Mutational analysis of an antibody Fv against a DUF559 domain-containing protein

The target is a DUF559 domain-containing protein from the Terrabacteria group, possibly a single domain of it: MTPQERQLWYCYLSKHRLHWQRQRVISGFIVDFYCHAAKLVIEIDGKQHYTEQGIAYDTERTQVLQGYGLKVLRYTNQQLECNFQEVCWDIEKNLL

The starting Fv has these heavy-chain and light-chain variable domains: VH: QVQLVQSGAEVKKPGASVKVSCKASGYTFTKQVIHWVRQAPGQGLEWMGWIFPGKGITNYAQKVQGRVTMTADTSTSTAYMDLRSLRSDDTAVYYCARESLEYGLDVWGQGTTVTVSS VL: DIVMTQTPLSLSVTPGQPASISCKSSQSYVTSDGDDLLYWYLQKPGQPPQLLIYEASNRFSGVPDRFSGSGSGTDFTLKISRVEAEDVGIYYCMQVTPSLYTFGQGTKVEIK

This is the structural model for those sequences.
């Protein structure tokens, strides 16, 4: 886990009223953070694969996750570093 | 009410191909992954791979990579597993199973016996 | 490559007595917080597998409370507090890891 992922977990998600899981595997795909009660996935985009294979993999992964009815929120490490409280507020806004 | 109904038993010769069908009902076919799992006589379960029918996305077990093709027909809610270049050790019961996000492989088809003999 | 090792491979039980089945994974690939993607299935004679336990310790709908799952990391256990005649069959564990679904070799449970 990156320092920013650790920050989001230890400062917010692990203390949250809803149960969050980190590094959850769904149909063979790893997601950064997952809340079953909210059907919500959180992804921290640090360094992504920009090759054709990496883009295709991410597209397939997203399509499978959406097939389960999961909502995927994506944040950058910079957003967590510079706007941590705004990220937490955006997550809360999407929890219902 | 969720149900997976598979095609009937097959007898094949080495080198042939077999295509097993799995018809789904009672849920939205395009939104759930379907797995294929086989069981040789007197042996345990062996995972073969899965298909996401909505977009035809597949993931195959390394052992069958190159010989298996999994497809889906969304108009009939039917998944297919095509295994080519059959060998005698492909003799098995082939199961389809739906993956639930909460429960894993929670609904299984009745199985299709494939016998490969010369 | 992940290997799931079940012990014992065969179990002969007097009705009403307890049974315990172990499942050990060759690799610990675990989400934190006890979210082990470890599943237990029963395959009764002539039937497809049916789900008993999901995520290591949760009973699936309709599964009697005499079945319980426990463990984490690489070591998991299925217990049957009082074996009944309808519990006969082959028990499989399955672990979900990135890109892989791996079954144990199975444990046959018979009534003595």
């Amino acid at each position: 886990m990156t320092p920013q992922e650790r920050q989001l977990w230890y400062c917010y998600l692990s203390k949250h009223r809803l149960h969050w899981q980190r590094q959850r595997v769904i149909s063979g795909f790893i997601v950064d953070f997952y809340c079953h009660a909210a059907k919500l996935v959180i992804e921290i985009d640090g360094k992504q694969h920009y090759t054709e294979q990496g883009i295709a993999y991410d597209t397939e992964r997203t399509q499978v996750l959406q097939g389960y009815g999961l909502k995927v929120l994506r944040y950058t490490n910079q957003q967590l570093e510079c706007n941590f409280q705004e990220v937490c507020w955006d997550i809360e806004k999407n929890l219902l | 009410q969720v149900q997976l109904v598979q095609s009937g038993a097959e007898v094949k010769k080495p080198g042939a191909s077999v295509k097993v069908s799995c018809k789904a009902s009672g849920y939205t076919f395009t939104k759930q992954v379907i797995h294929w799992v086989r069981q040789a006589p007197g042996q345990g379960l062996e995972w073969m791979g899965w298909i996401f029918p909505g977009k035809g996305i597949t993931n195959y077990a390394q052992k069958v990579q190159g010989r298996v093709t999994m497809t889906a027909d969304t108009s009939t809610s039917t998944a297919y597993m095509d295994l080519r270049s059959l060998r005698s050790d492909d003799t098995a019961v082939y199961y389809c199973a739906r993956e639930s996000l909460e429960y894993g492989l929670d609904v299984w088809g009745q199985g299709t016996t494939v016998t490969v003999s010369s | 490559d992940i290997v799931m090792t079940q012990t014992p491979l065969s179990l002969s039980v007097t009705p009403g007595q307890p049974a315990s089945i172990s499942c050990k994974s060759s690799q610990s690939y675990v989400t934190s917080d006890g979210d082990d993607l470890l599943y237990w299935y029963l395959q009764k004679p002539g039937q497809p597998p049916q789900l008993l336990i999901y995520e290591a310790s949760n009973r699936f709908s309709g599964v009697p409370d005499r079945f319980s799952g426990s463990g984490s990391g690489t070591d998991f256990t299925l217990k049957i507090s009082r074996v009944e005649a309808e519990d006969v069959g082959i028990y499989y564990c399955m672990q979900v890891t990135p890109s892989l679904y791996t079954f144990g070799q199975g444990t046959k449970v018979e009534i003595k």

The site centers on target residues Gln21 to Ile30, a stretch of strand and loop in which the basic Arg22 and Arg24 precede the nonpolar Val25, Ile26, Phe29 and Ile30. The light chain starts out along this stretch, while the heavy chain also reaches a target helix bearing Glu60, Gln63, Val64, Gly67 and Tyr68. Numbering is sequential along each chain. All structures and binding outcomes here are computed predictions, and none has been measured. Each variant is compared with the reference, the best design up to that point.

The first variant combines heavy-chain Ile57Leu in CDR-H2 with light-chain Tyr101Thr in CDR-L3. The original residues rest against target Glu60 and Ser27, respectively. Predicted binding is essentially unchanged, and the starting design remains the reference. Leucine still meets target Glu60, whereas the shorter threonine has no stable contact. Gains and losses elsewhere in the interface may offset each other.

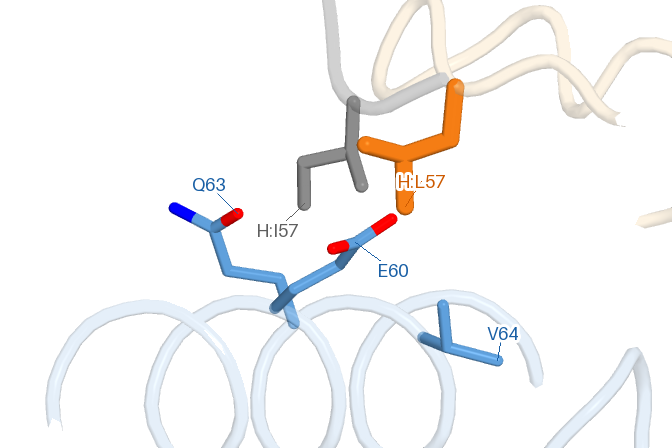
Heavy-chain Ile57Leu is shown with the old side chain in gray, the new one in orange, and target Glu60, Gln63 and Val64 in blue. The close-ups each come from a single predicted structure, whose polar contacts are dashed; the discussion ignores those that don't recur across predictions.

Heavy-chain Phe52Met and Leu101Ile alter two hydrophobic contacts. The CDR-H2 phenylalanine lies on target Gln63, Val64 and Gly67, and the CDR-H3 leucine on target Ile26, Tyr68 and Leu70. Predicted binding is improved, and this variant becomes the reference. Methionine covers target Val64, Gly67 and Tyr68. Isoleucine keeps the leucine's partners, adds target Tyr34 and forms a backbone hydrogen bond to target Arg24. The flexible methionine and beta-branched isoleucine may fit the nonpolar surface around target Tyr68 more closely, although their contributions are not separated here.

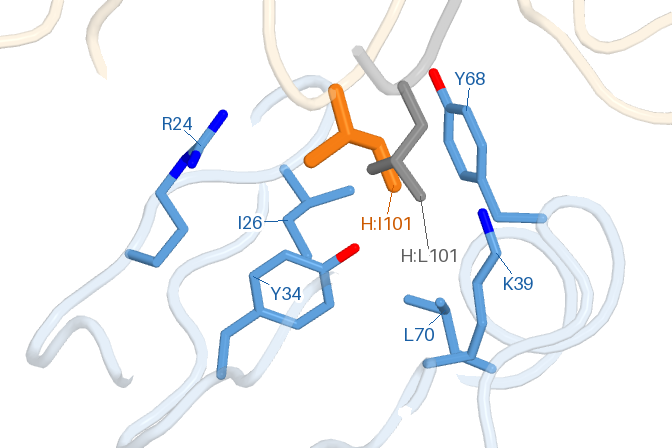
Heavy-chain Leu101Ile is shown among target Arg24, Ile26, Tyr34, Lys39, Tyr68 and Leu70.

Heavy-chain Ile101Pro replaces that isoleucine, alongside light-chain Gly34Asp and Asp35Asn in CDR-L1. The glycine grazes target Arg22 and Gln23, and the aspartate hydrogen-bonds to target Gln21. The variant is a poorer predicted binder. Proline retains the backbone hydrogen bond but loses target Tyr34 and Leu70, while asparagine still bonds to target Gln21. Nearby, light-chain Asp33 loses contacts with target Arg22. Thinner hydrophobic packing is a plausible cause, though the CDR-L1 changes could contribute.

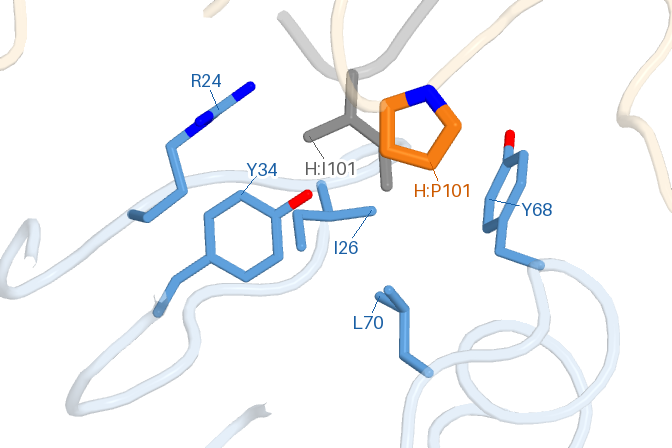
Heavy-chain Ile101Pro is shown with target Arg24, Ile26, Tyr34, Tyr68 and Leu70.

Light-chain Gly34Asp and Asp35Asn next appear with heavy-chain Lys31Arg, at a CDR-H1 position that only brushes target Gly67, Tyr68 and Gly69. Predicted binding stays about level, so the reference is kept. Arginine is as peripheral as lysine, the new aspartate finds no steady partner, and asparagine makes only glancing contact with target Gln21. Light-chain Asp33 again loses its contacts with target Arg22, which points to the proline as the liability in the preceding variant.

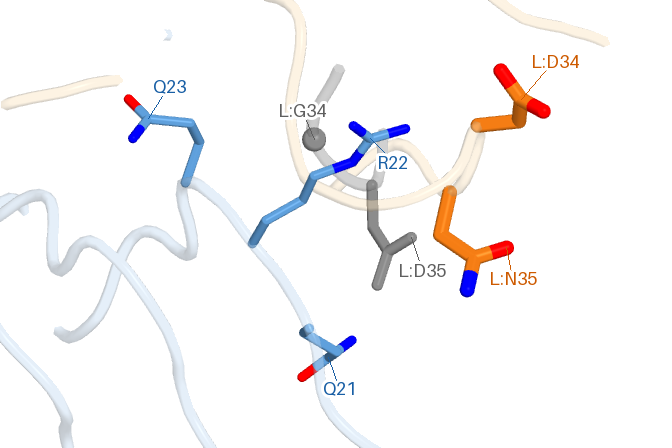
Light-chain Gly34Asp and Asp35Asn are shown beside target Gln21, Arg22 and Gln23.

Heavy-chain Ile57Val is combined with light-chain Pro98Glu and Ser99Leu in CDR-L3. In the reference, the isoleucine contacts target Glu60, Gln63 and Val64, the proline meets target Ile30, and the serine skims target Gly28. The combination is computed to be favorable, and all three mutations enter the reference. Valine preserves the helix contacts. Glutamate still touches target Ile30 and hydrogen-bonds to target Tyr57, while leucine lies against target Gly28, Phe29 and Tyr57 and makes a backbone-to-backbone hydrogen bond with that glycine. The new contacts suggest that the gain comes from CDR-L3, which now offers the tyrosine both a polar and a nonpolar partner.

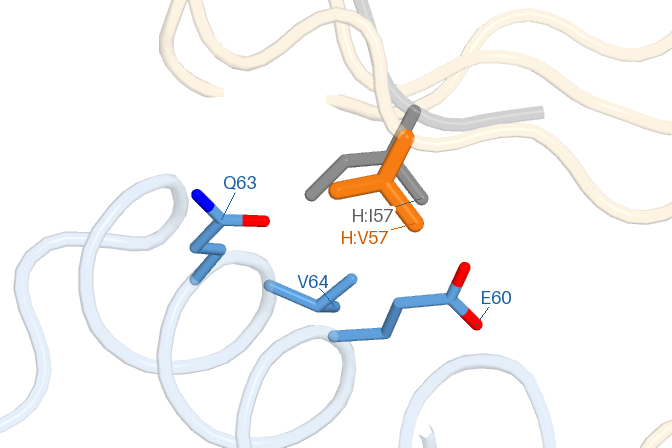
Heavy-chain Ile57Val is shown against target Glu60, Gln63 and Val64.

Heavy-chain Val33Trp and light-chain Thr97Phe introduce aromatic rings in place of a CDR-H1 valine that contacts target Tyr68 and a CDR-L3 threonine that lightly touches target Val25 and Gly28. Predicted binding is greatly reduced. The variant cannot be placed reliably on the target, so its contacts are unknown. One or both rings may be too large for the available space.

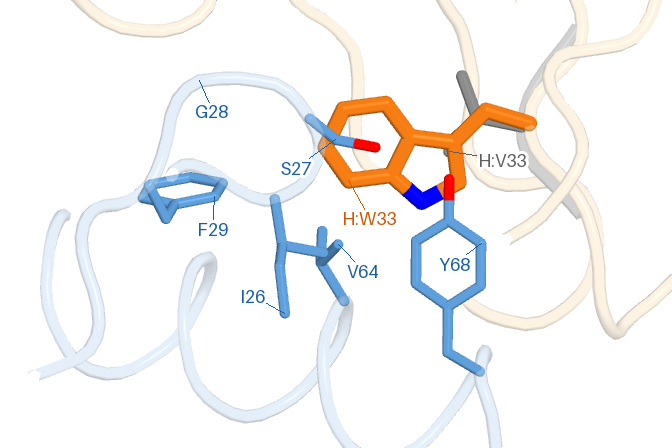
Heavy-chain Val33Trp is overlaid on the reference pose, with target Ile26, Ser27, Gly28, Phe29, Val64 and Tyr68.

Heavy-chain Ile101Leu restores the original residue at the hydrophobic patch around target Ile26. It comes with light-chain Tyr39Asp and Thr97Leu, at positions marginally in contact with target Arg24 and with target Val25 and Gly28, respectively. This set is computed to be unfavorable. Heavy-chain Leu101 misses target Tyr34, and neither new light-chain residue holds a contact. Light-chain Glu55 also loses its salt bridge to target Arg24, and light-chain Glu98 its hold on target Ile30 and Tyr57, so the cost may be spread over both chains.

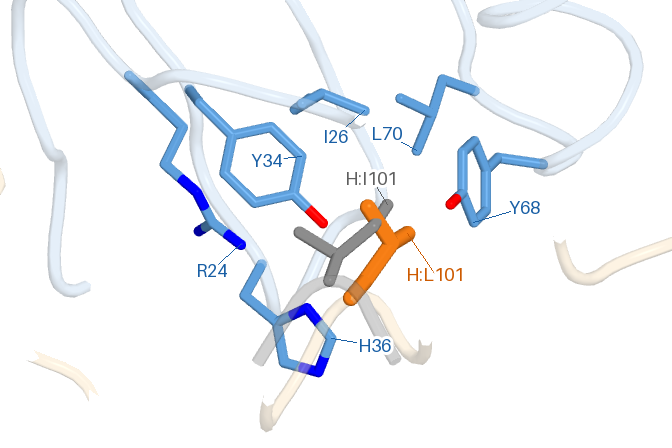
Heavy-chain Ile101Leu is shown with target Arg24, Ile26, Tyr34, His36, Tyr68 and Leu70.

Light-chain Gly34Asp and Asp35Asn are then made on their own. In the current reference, the glycine just reaches target Arg22 and the aspartate hydrogen-bonds to target Gln21. There is no appreciable change in predicted binding, and the pair is not retained. The new aspartate has no lasting contact and asparagine gives up the hydrogen bond, suggesting that this bond contributes little.

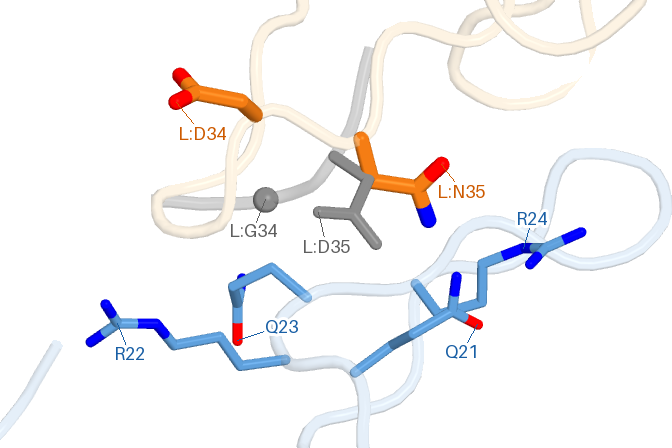
Light-chain Gly34Asp and Asp35Asn are shown near target Gln21, Arg22, Gln23 and Arg24.

Heavy-chain Trp50Val and Lys55Ile both fall in CDR-H2, where the tryptophan spans target Ser27, Phe29 and Val64 and the lysine runs along target Gln63 and Gly67. The result is a much poorer predicted binder with no dependable bound arrangement. Valine is probably too small to bridge the central stretch and the helix as the indole does, but the lysine replacement may also matter.

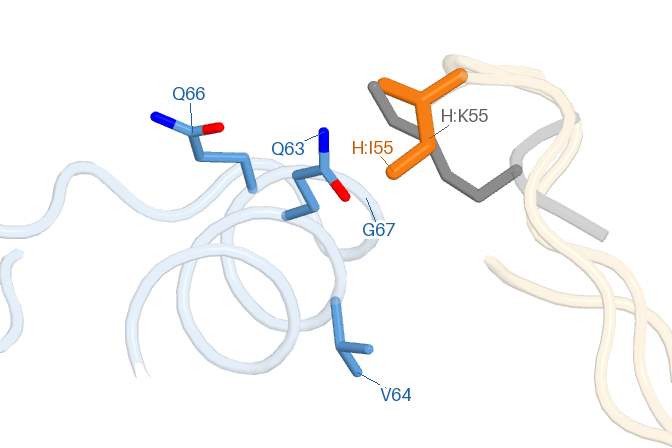
Heavy-chain Lys55Ile is shown beside target Gln63, Val64, Gln66 and Gly67.

Heavy-chain Glu102Tyr and light-chain Glu98Phe exchange two carboxylates for aromatic rings. The heavy-chain glutamate hydrogen-bonds to target His36, and the light-chain glutamate to target Tyr57. Predicted binding is sharply reduced. Tyrosine leans on the histidine without bonding to it, and phenylalanine only grazes target Gly28 and Ile30. The added ring surface apparently cannot replace the polar interactions.

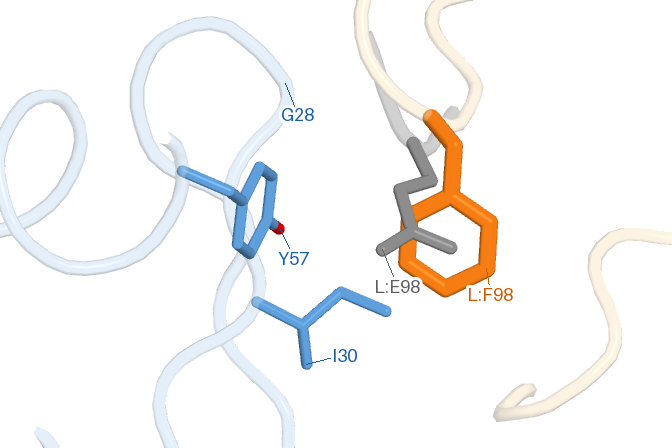
Light-chain Glu98Phe is shown with target Gly28, Ile30 and Tyr57.

Light-chain Glu55Leu changes the CDR-L2 residue that forms a salt bridge with target Arg24 and a hydrogen bond with target Gln21. Alongside it, light-chain Glu98Asp shortens the partner of target Tyr57 by one methylene. The pair is computed to be strongly unfavorable. Leucine makes no stable contact, and aspartate comes near the tyrosine without a hydrogen bond. Loss of charge at the first position and of reach at the second could each contribute.

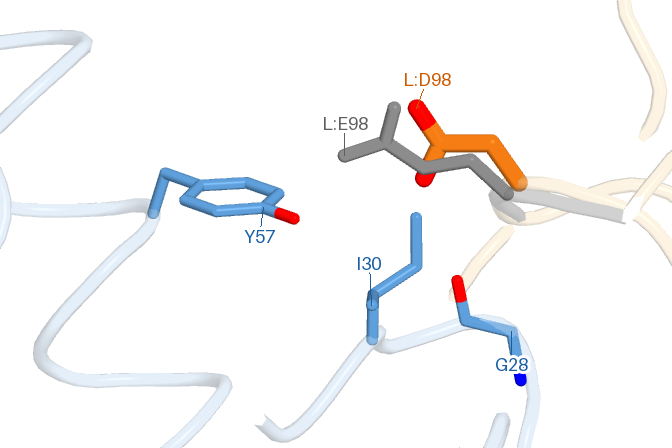
Light-chain Glu98Asp is shown with target Gly28, Ile30 and Tyr57.

Heavy-chain Ile101Gln and light-chain Glu98Gln place amides at the positions that engage the patch around target Ile26 and the side chain of target Tyr57, respectively. Predicted binding falls steeply, and no trustworthy pose emerges. A polar amide likely suits the hydrophobic patch poorly, although the effect of neutralizing the glutamate cannot be separated from it.

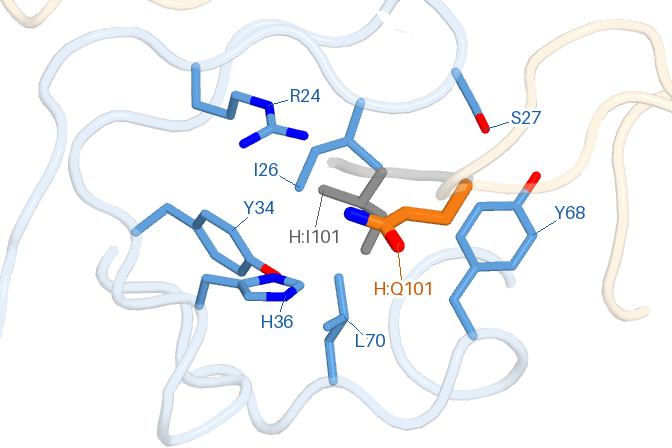
Heavy-chain Ile101Gln is shown among target Arg24, Ile26, Ser27, Tyr34, His36, Tyr68 and Leu70.

The next variant carries heavy-chain Lys31Arg, Lys55Arg and Glu99Leu. The first lysine brushes target Gly67 and Tyr68, the second rests on target Gln63 and Gly67, and the CDR-H3 glutamate hydrogen-bonds to target Ser27. This is a far poorer predicted binder, with a placement too uncertain to assign contacts. Because heavy-chain Lys31Arg is tolerated in an earlier variant, the likelier causes are removal of the serine's polar partner or the bulkier group at heavy-chain position 55.

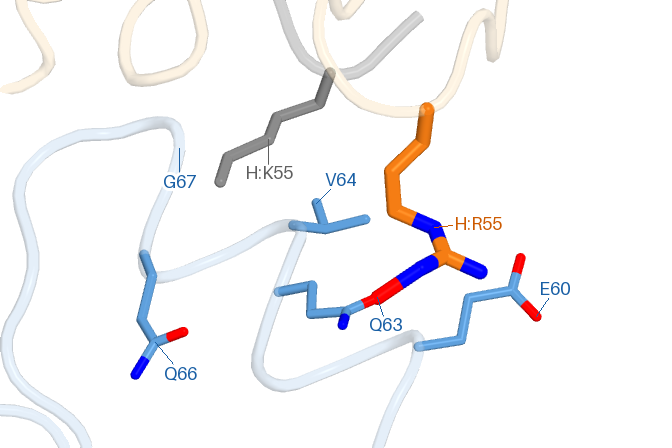
Heavy-chain Lys55Arg is shown beside target Glu60, Gln63, Val64, Gln66 and Gly67.

Heavy-chain Val57Ala is made with light-chain Asp33Gly and Tyr101His. The valine contacts target Glu60, Gln63 and Val64, the aspartate target Arg22, and the tyrosine target Ser27. Predicted binding is reduced. Alanine gains a backbone hydrogen bond to target Gln63 but no longer reaches target Val64, glycine keeps only the backbone bond to target Arg22, and histidine still meets target Ser27. Lost side-chain packing may outweigh the added bond.

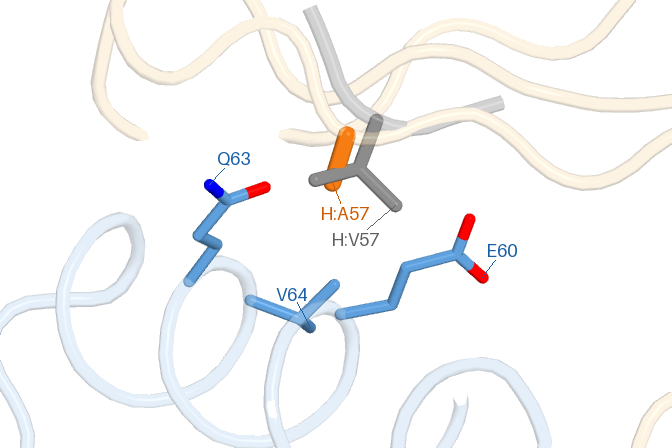
Heavy-chain Val57Ala is shown against target Glu60, Gln63 and Val64.

Heavy-chain Val57Ile and light-chain Glu98Pro return two positions to their starting residues, joined by light-chain Thr97Ser. The valine sits on the target helix, the glutamate engages target Ile30 and Tyr57, and the threonine skims target Val25 and Gly28. Together the mutations are computed to be highly unfavorable. Isoleucine and serine keep their predecessors' contacts, but proline cannot hydrogen-bond to target Tyr57 as the carboxylate does, and light-chain Leu99 loses its packing against target Gly28 and Tyr57. A loosened CDR-L3 is the likely explanation.

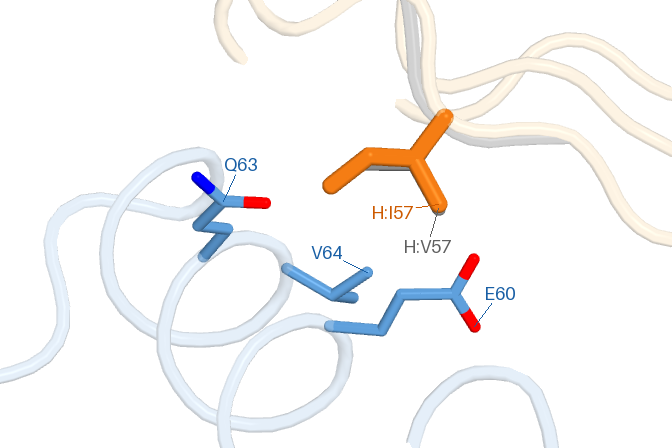
Heavy-chain Val57Ile is shown against target Glu60, Gln63 and Val64.

Heavy-chain Val57Ile and light-chain Glu98Pro are also made without the serine, at the same contacts with the target helix and with target Ile30 and Tyr57. Predicted binding is reduced, though less severely. Isoleucine again matches the valine's contacts, while light-chain positions 98 and 99 both lose target Tyr57. This supports a role for the glutamate. The comparison also implies that light-chain Thr97Ser adds a cost, which its own contacts do not explain.

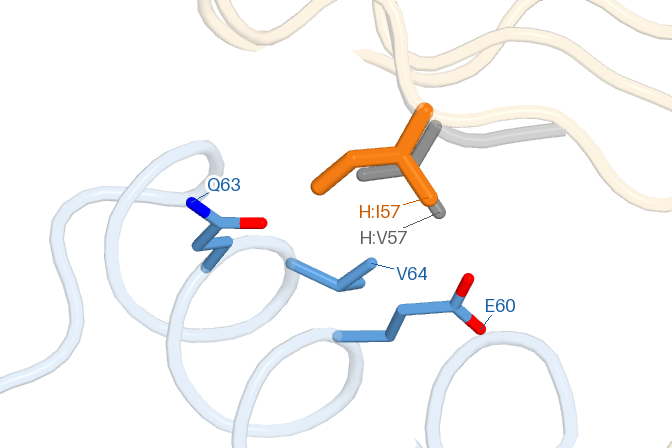
Target Glu60, Gln63 and Val64 are drawn around heavy-chain Val57Ile.

Heavy-chain Lys31Arg is paired with light-chain Leu37Pro in CDR-L1. The lysine lies at the fringe of target Gly67 and Tyr68, and the leucine rests on target Arg24 and Val25. The variant is a better predicted binder and becomes the reference. Arginine remains peripheral. Proline keeps the contact with target Val25, which light-chain Val96 now joins, while light-chain Glu98 releases target Ile30. Since the arginine shows no benefit in earlier variants, proline may be responsible, perhaps by settling the light chain around target Val25, but neither mutation is tested alone.

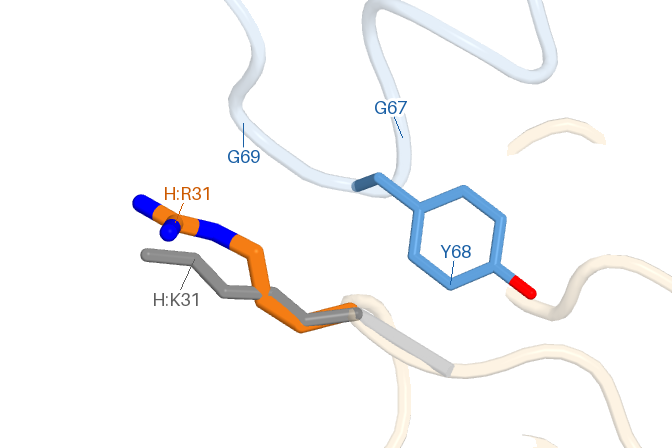
Heavy-chain Lys31Arg is shown near target Gly67, Tyr68 and Gly69.

This last reference is the best design overall, with a confidently modelled interface and predicted binding far better than at the start. It carries heavy-chain Lys31Arg, Phe52Met, Ile57Val and Leu101Ile, and light-chain Leu37Pro, Pro98Glu and Ser99Leu: VH: QVQLVQSGAEVKKPGASVKVSCKASGYTFTRQVIHWVRQAPGQGLEWMGWIMPGKGVTNYAQKVQGRVTMTADTSTSTAYMDLRSLRSDDTAVYYCARESIEYGLDVWGQGTTVTVSS VL: DIVMTQTPLSLSVTPGQPASISCKSSQSYVTSDGDDPLYWYLQKPGQPPQLLIYEASNRFSGVPDRFSGSGSGTDFTLKISRVEAEDVGIYYCMQVTELLYTFGQGTKVEIK

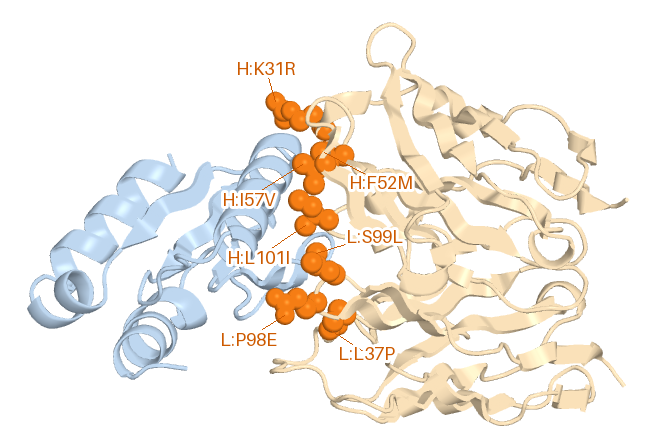
The final complex is shown with the target in pale blue, the Fv in pale orange, and side chains that differ from the start as orange spheres.

Against this target, the predictions favor closely fitted hydrophobic side chains surrounded by well-placed carboxylates, with the caveat that every variant changes several residues. In the heavy chain, they favor Ile101 on the patch of target Ile26, Tyr34, Tyr68 and Leu70, with Val33, Met52 and Val57 along the target helix and the large Trp50 bridging to target Phe29. In the light chain, they favor Pro37 beside target Val25, and the long carboxylate of Glu98 with the nonpolar Leu99 at target Tyr57. They also favor keeping light-chain Glu55 opposite target Arg24, and heavy-chain Glu99 and Glu102 opposite target Ser27 and His36.

Heavy-chain position 31 and light-chain positions 34, 35 and 101 appear more permissive. The predictions disfavor combinations that remove or shorten the interface glutamates, put proline, glutamine or leucine at heavy-chain position 101, shrink heavy-chain Trp50 or Val57, or introduce large aromatic rings at heavy-chain position 33 and light-chain position 97.